# Reshaping a minibinder against a putative phage-associated protein

The target, a bacterial putative phage-associated protein or one domain of it: MNSLKAVDIAKYITEELGSMTAMKLQKLVYYSQAWSLVWDDCKLFDDPIEAWANGPVVRELYNLHKGSYIVSSDTFSDGDISKLSENQKDTVDTVLNAYKDKTPQWLSDQTHAERPWIEAREGLCETERGERIISLETMAEYYGSL

The starting minibinder, 79 residues: RRREDRREALREHAERGEPRTFSDSEIRRLGRRAAETGEYDDIQSYFNALEAVARQTGSEEAYERLFRAFNEFFERYAQ

Backbone model:
């Protein structure tokens, strides 16, 4: 099975939805991973997700978009959409349809209330910098229990 | 549970919550922190709050605040 990178997912998302804020892109990538773990019993991409103050962030994607408020498919030109299977595209499309009209603040607020981010932030103040990796096991357990 | 049932959980999750509001004092606090630290997350928090208020109210003044914040922080945020 081909291992996907977060950049492949980010390119797919921006191709499907067009330009958006980098923060929104990051949350859509996060929820794509979360629901892939629940529905497909498999992670969608290999890159780790870190628990930053404003919610989950894939650092590898941040390194591509830092310095930009708005991202597009050009931001993620290194991504390869052809690596996604039809099932993986269906999973991501389902996530996009559910969240595409949500603001970055709404998405951030949701992740702040959810166990995967909270556990990775244990001992940190709300605005304190943190870079701990969010547990895929906790994501599967939490979102699978909803 | 069937796969269709699990995808219903996503739909219900996406319908949770009310749009968050921010008071003027919260907006000012976020702006001061963004200016004080210059950190990406602090600037992002300020922008997100301004965007949330602008979308919720539809007010021309709220969009002008967001525009001014972009101009004020563009160099630091863009780096």
């Amino acid at each position: 099975m081909n291992s996907l990178k977060a950049v492949d997912i980010a390119k797919y998302i921006t191709e499907e939805l067009g330009s958006m804020t980098a923060m929104k892109l990051q949350k859509l990538v996060y929820y794509s991973q979360a629901w892939s773990l629940v529905w497909d019993d498999c992670k969608l991409f290999d890159d780790p997700i870190e628990a930053w103050a404003n919610g989950p962030v894939v650092r590898e994607l941040y390194n591509l978009h830092k310095g930009s408020y708005i991202v597009s498919s050009d931001t993620f030109s290194d991504g390869d959409i052809s690596k996604l299977s039809e099932n993986q595209k269906d999973t991501v499309d389902t996530v996009l349809n559910a969240y595409k009209d949500k603001t970055p603040q709404w998405l951030s607020d949701q992740t702040h209330a959810e166990r995967p981010w909270i556990e990775a932030r244990e001992g940190l103040c709300e605005t304190e910098r943190g870079e701990r990796i969010i547990s895929l096991e906790t994501m599967a357990e939490y979102y699978g229990s909803l | 549970r069937r796969r269709e049932d699990r995808r219903e959980a996503l739909r219900e999750h996406a319908e949770r919550g009310e749009p968050r509001t921010f008071s003027d004092s919260e907006i000012r606090r976020l702006g001061r922190r963004a200016a004080e630290t210059g950190e990406y997350d602090d600037i992002q928090s300020y922008f997100n709050a301004l965007e949330a208020v602008a979308r919720q109210t539809g007010s021309e003044e709220a969009y002008e605040r967001l525009f001014r914040a972009f101009n004020e922080f563009f160099e630091r945020y863009a780096q």

Binder helix 1 lies along an aromatic patch formed by target Y31, W35, W39 and Y99. Helix 3 crosses target M23, N54, P104 and Q105, and shares target Y69 with helix 4.

Every structure and binding outcome here comes from a prediction model, and none has been measured in an assay. Each step applies one or more swaps to the current lead, the best binder so far.

## Helix 4 and the start of helix 3

Step 1, A78T, is predicted to be tolerated. Alanine only grazes target K66 and G67, and threonine finds no lasting partner, so this position seems to contribute little. The starting design remains the current lead.

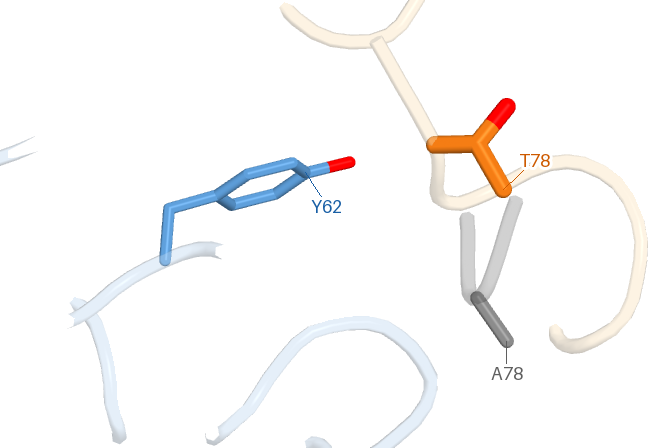
A78T near target Y62, with the old binder laid onto the new pose, the old side chain in gray, the new in orange and the target in blue. Dashes in these pictures mark polar contacts in a single prediction; the discussion ignores those that don't recur across predictions.

Step 2 tries Y40M, and predicted binding is reduced. Tyrosine rests against target Y62, whereas the methionine variant cannot be placed with confidence. A flexible chain may be a poor substitute for contact between aromatic rings. Y40 stays.

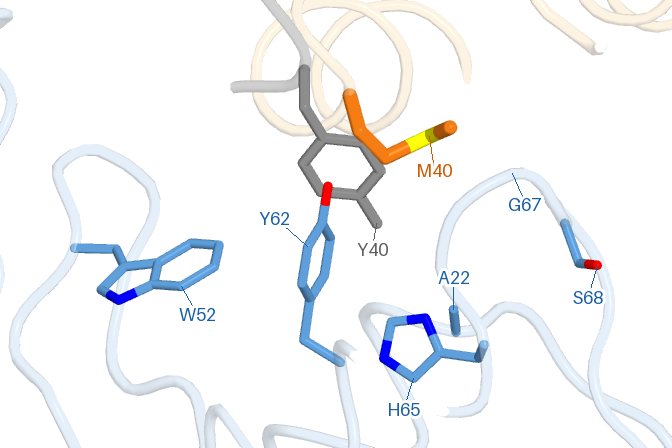
Y40M among target W52, Y62 and H65.

Step 3, F74R, is predicted to be advantageous. Neither side chain keeps steady contact with the target, so the contacts do not explain the gain. R74 is carried forward.

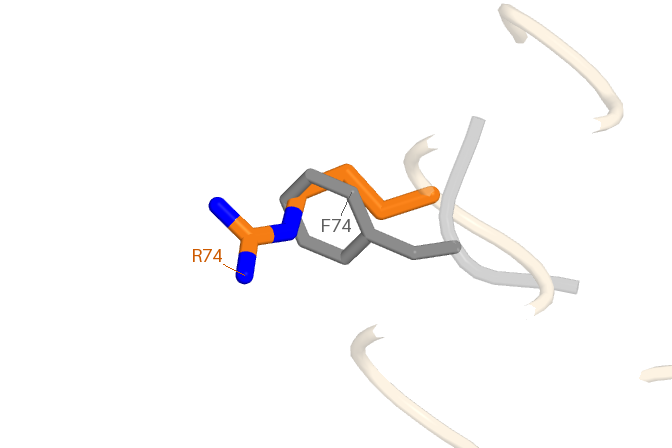
F74R, with no target residue near enough to draw.

## The aromatic patch and the middle of helix 3

With H13F, step 4 is expected to give a weaker binder. Histidine sits against target Y31, Y99 and L146 and hydrogen-bonds to Y99 and E114. Phenylalanine keeps only L146, which suggests that the site needs the polar ring nitrogens. Elsewhere, binder G17 gains a backbone hydrogen bond to target W106, while binder R3 and R6 lose polar contacts. H13 is retained.

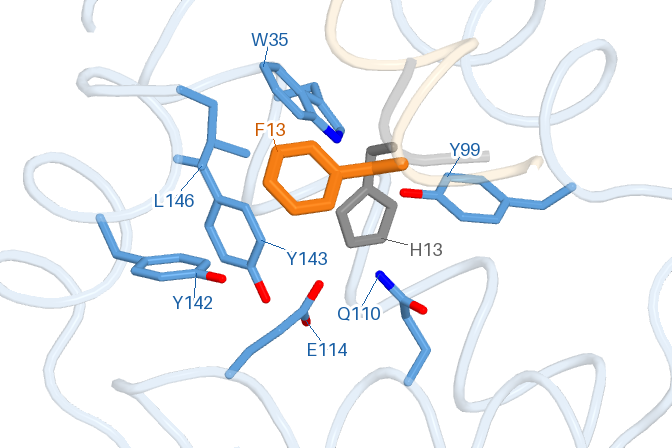
H13F beside target W35, Y99, E114 and L146.

Step 5 combines H13L, R16I and N48V, and predicted binding is greatly reduced. In the current lead, H13 makes its hydrogen bonds, the R16 backbone bonds to target W106, and N48 lies against target Q105. With all three made hydrophobic, no reliable complex emerges. Blame cannot be assigned to one swap, and all are dropped.

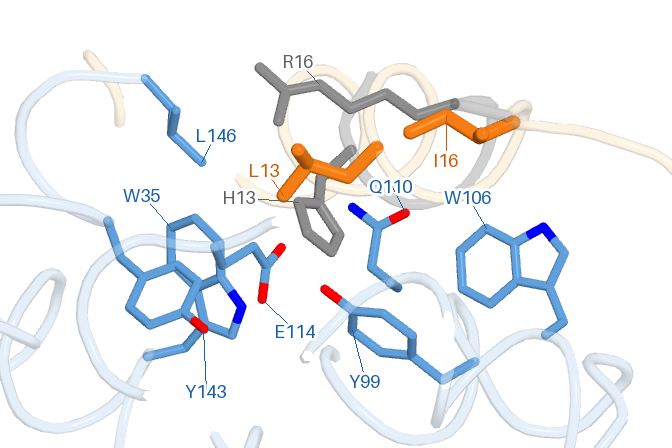
H13L and R16I with target Y99, W106 and E114.

Step 6, N48H alone, is predicted to be severely damaging. Asparagine meets target Q105, but with histidine the binder's placement becomes uncertain. A rigid ring may fit this space poorly. The current lead keeps N48.

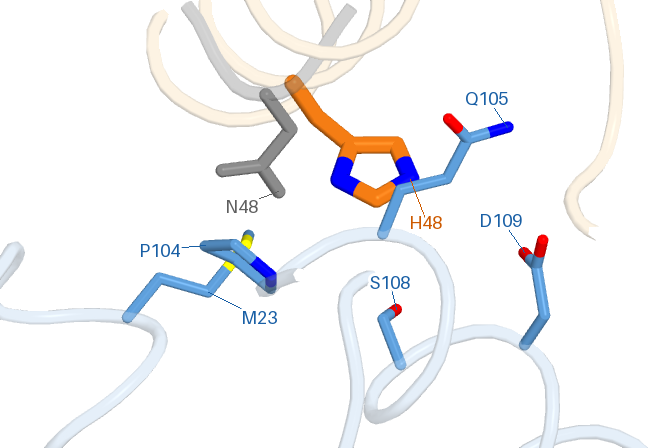
N48H among target M23, P104, Q105 and S108.

After E51S in step 7, the design is expected to be a much weaker binder. Glutamate hydrogen-bonds to target Y69 and leans on P104. Serine is probably too short to do both, though the variant gives no dependable structure to inspect. E51 stays.

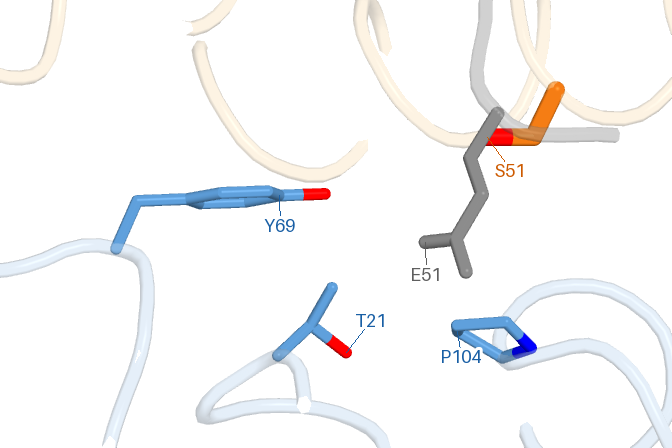
E51S near target T21, Y69 and P104.

Step 8 brings A9Q, L10V and N48M, and predicted binding is improved. Binder Q9 keeps alanine's contact with target W35, gives up L146 and adds a hydrogen bond to W39. The smaller V10 retains target W35, W39, A98 and Y99 but loses T94. Where N48 meets only target Q105, M48 also reaches M23, N54, P104 and S108, as a long, pliable side chain can.

Binder R6 takes over the salt bridge to target D40 from R3, and binder Q44 gains a hydrogen bond to target N54. The gain belongs to the three swaps together, and all enter the current lead.

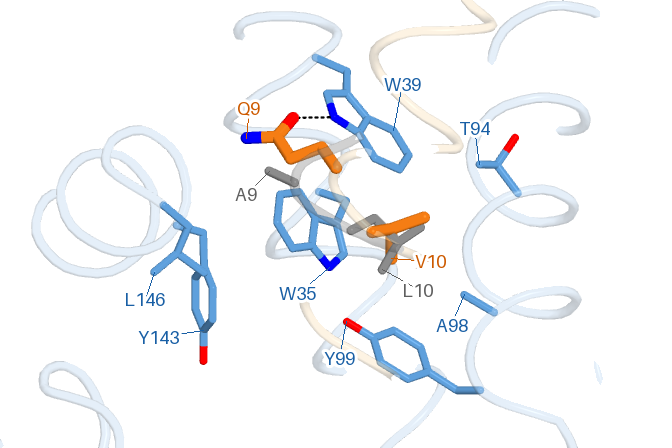
A9Q and L10V against target W35, W39, A98 and Y99.

Step 9, with V10W, Y40W and E51L, is predicted to be highly damaging. Beforehand, V10 sits in the aromatic patch, Y40 meets target W52 and Y62, and E51 bonds to target Y69. Afterward, the model cannot settle on a bound arrangement. The tryptophans may crowd their sites, and leucine cannot make glutamate's hydrogen bond, but these effects cannot be separated. None of the swaps is kept.

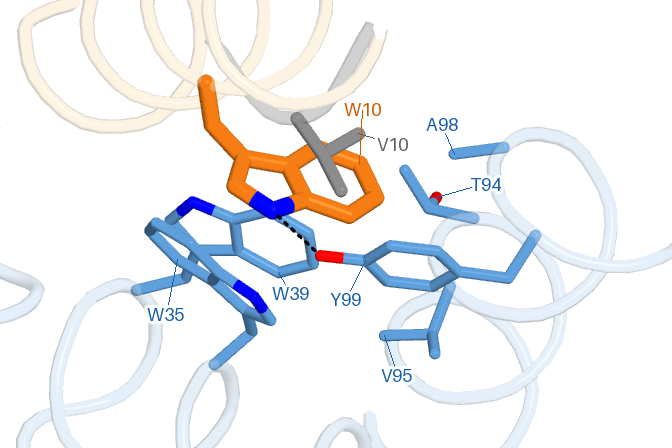
V10W among target W35, W39, T94 and Y99.

Step 10 makes the swap M48A, and predicted binding is reduced. Alanine still touches target M23 but loses N54, P104, Q105 and S108, and a new hydrogen bond from binder D41 to target N54 does not compensate. Methionine stays. Taken with N48H, this suggests that the position rewards reach combined with flexibility.

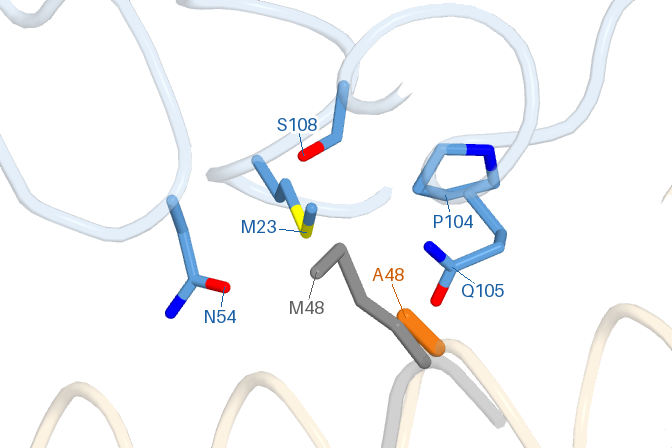
M48A with target M23, N54, P104, Q105 and S108.

## The rim of the interface

R3P, R7P and R20K together, in step 11, are expected to give a far weaker binder. Position 3 loses its salt bridge to target D90. Position 20 loses its bridge to target D109, which lysine merely skims despite having the same charge as arginine. P7 makes fuller contact with target T94 than R7 does, while binder Y77 parts from target Y69. The prolines could also disrupt helix 1, but no single cause is isolated. All three arginines remain.

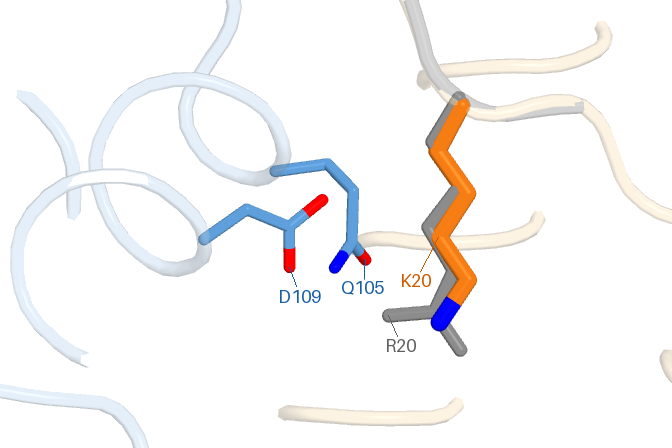
R20K beside target Q105 and D109.

Step 12, A78I, leaves predicted binding essentially unchanged. Both side chains only brush target G67, and the hydrogen bond from binder Q44 to target N54 disappears without evident cost. As with threonine, the extra bulk seems to find no use, so A78 stays.

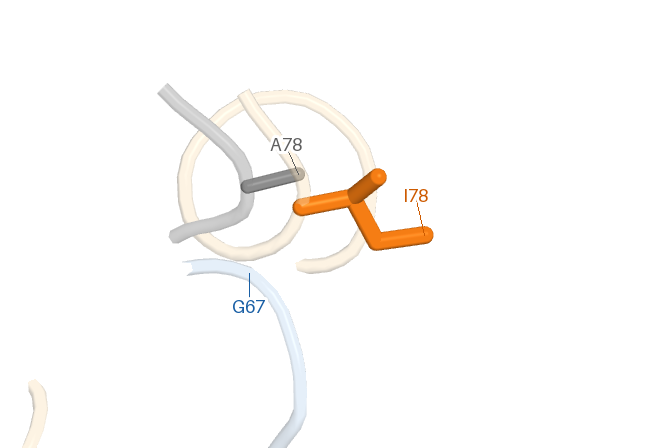
A78I next to target G67.

## Around target Y69

Step 13, Q44M, is predicted to be advantageous. Glutamine contacts target M23 and hydrogen-bonds to N54. Methionine keeps M23 and trades the bond for contact with target Y69, while binder D41 gains a hydrogen bond and closer contact with N54. A nonpolar chain plausibly suits the space between a methionine and an aromatic ring. M44 joins the current lead.

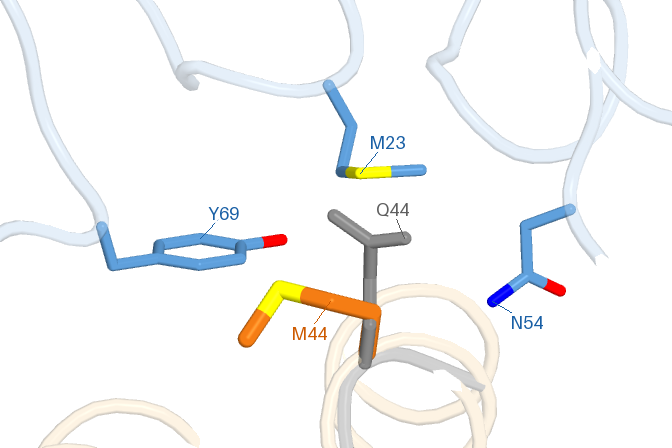
Q44M with target M23, N54 and Y69.

In step 14, F47M is predicted to be tolerated. Either side chain lies against target Y69, so this contact may need hydrophobic surface more than a ring. With no clear gain, F47 is kept.

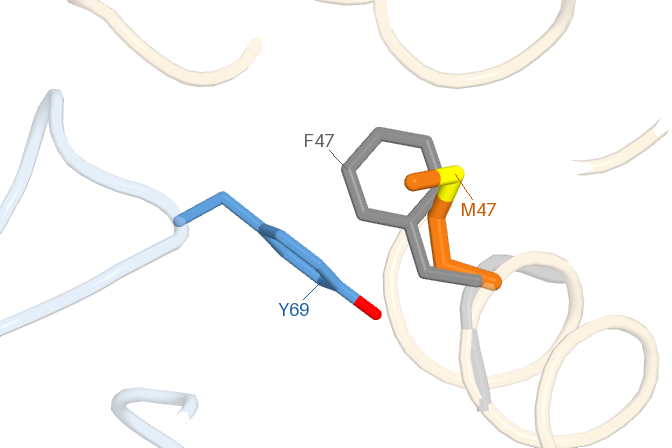
F47M beside target Y69.

## Along helix 1

Step 15 reverses a charge with E4R, and predicted binding is about the same. Glutamate has no stable partner, while arginine hydrogen-bonds to the backbone of target L146. That bond may be too exposed to water to add much. E4 remains.

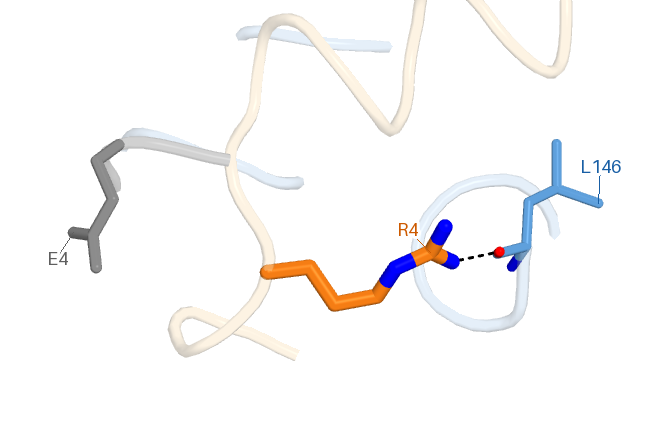
E4R near target L146, with the old binder laid onto the new pose.

Step 16, A14L, is predicted to be strongly damaging. Alanine nestles against target A98 and Y99, with its backbone hydrogen-bonded to target K102. Leucine keeps the first two and adds target W106, but loses the bond. Binder H13 newly engages target Q110, and binder D41 loosens against target N54. The larger side chain probably shifts how the helix sits, at a cost the added contacts cannot repay. A14 stays.

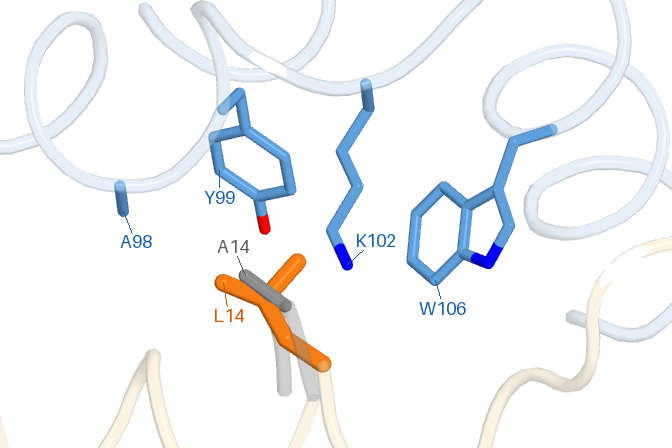
A14L among target A98, Y99, K102 and W106.

## The whole interface

The best design is the one from step 13, carrying A9Q, L10V, Q44M, N48M and F74R. It is expected to be a much stronger binder than the starting design, and its interface is modelled with confidence.

Its sequence: RRREDRREQVREHAERGEPRTFSDSEIRRLGRRAAETGEYDDIMSYFMALEAVARQTGSEEAYERLFRAFNEFRERYAQ

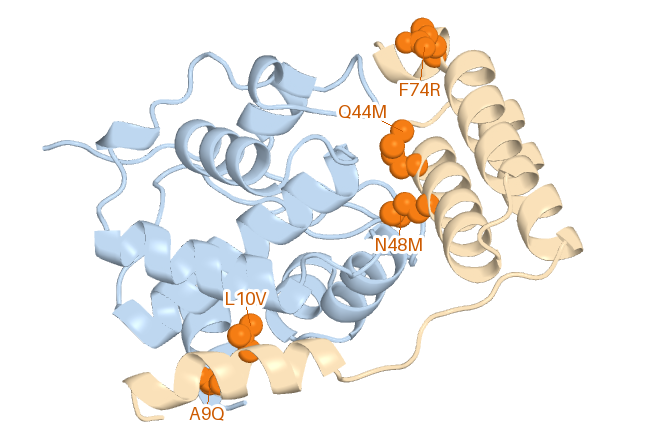
The final complex, with the target in pale blue, the binder in pale orange and side chains that differ from the start as orange spheres.

On helix 1, the predictions favor histidine at 13, bonding to target Y99 and E114, and a small residue at 14, whose backbone can meet target K102. Binder Q9 and V10 suit the surface of target W35 and W39, though neither is tested alone.

On helix 3, they favor flexible, nonpolar methionines at 44 and 48 around target M23, tyrosine at 40 against target W52 and Y62, and glutamate at 51 reaching target Y69. Position 47 accepts phenylalanine or methionine, and the swaps at 4 and 78 matter little. Arginine is preferred to phenylalanine at 74 for reasons the contacts do not show.

The predictions argue against phenylalanine at 13, leucine at 14, methionine at 40, histidine or alanine at 48, and serine at 51. Prolines in helix 1, lysine at 20 and tryptophans at 10 and 40 also call for caution, though that evidence comes only from combined swaps.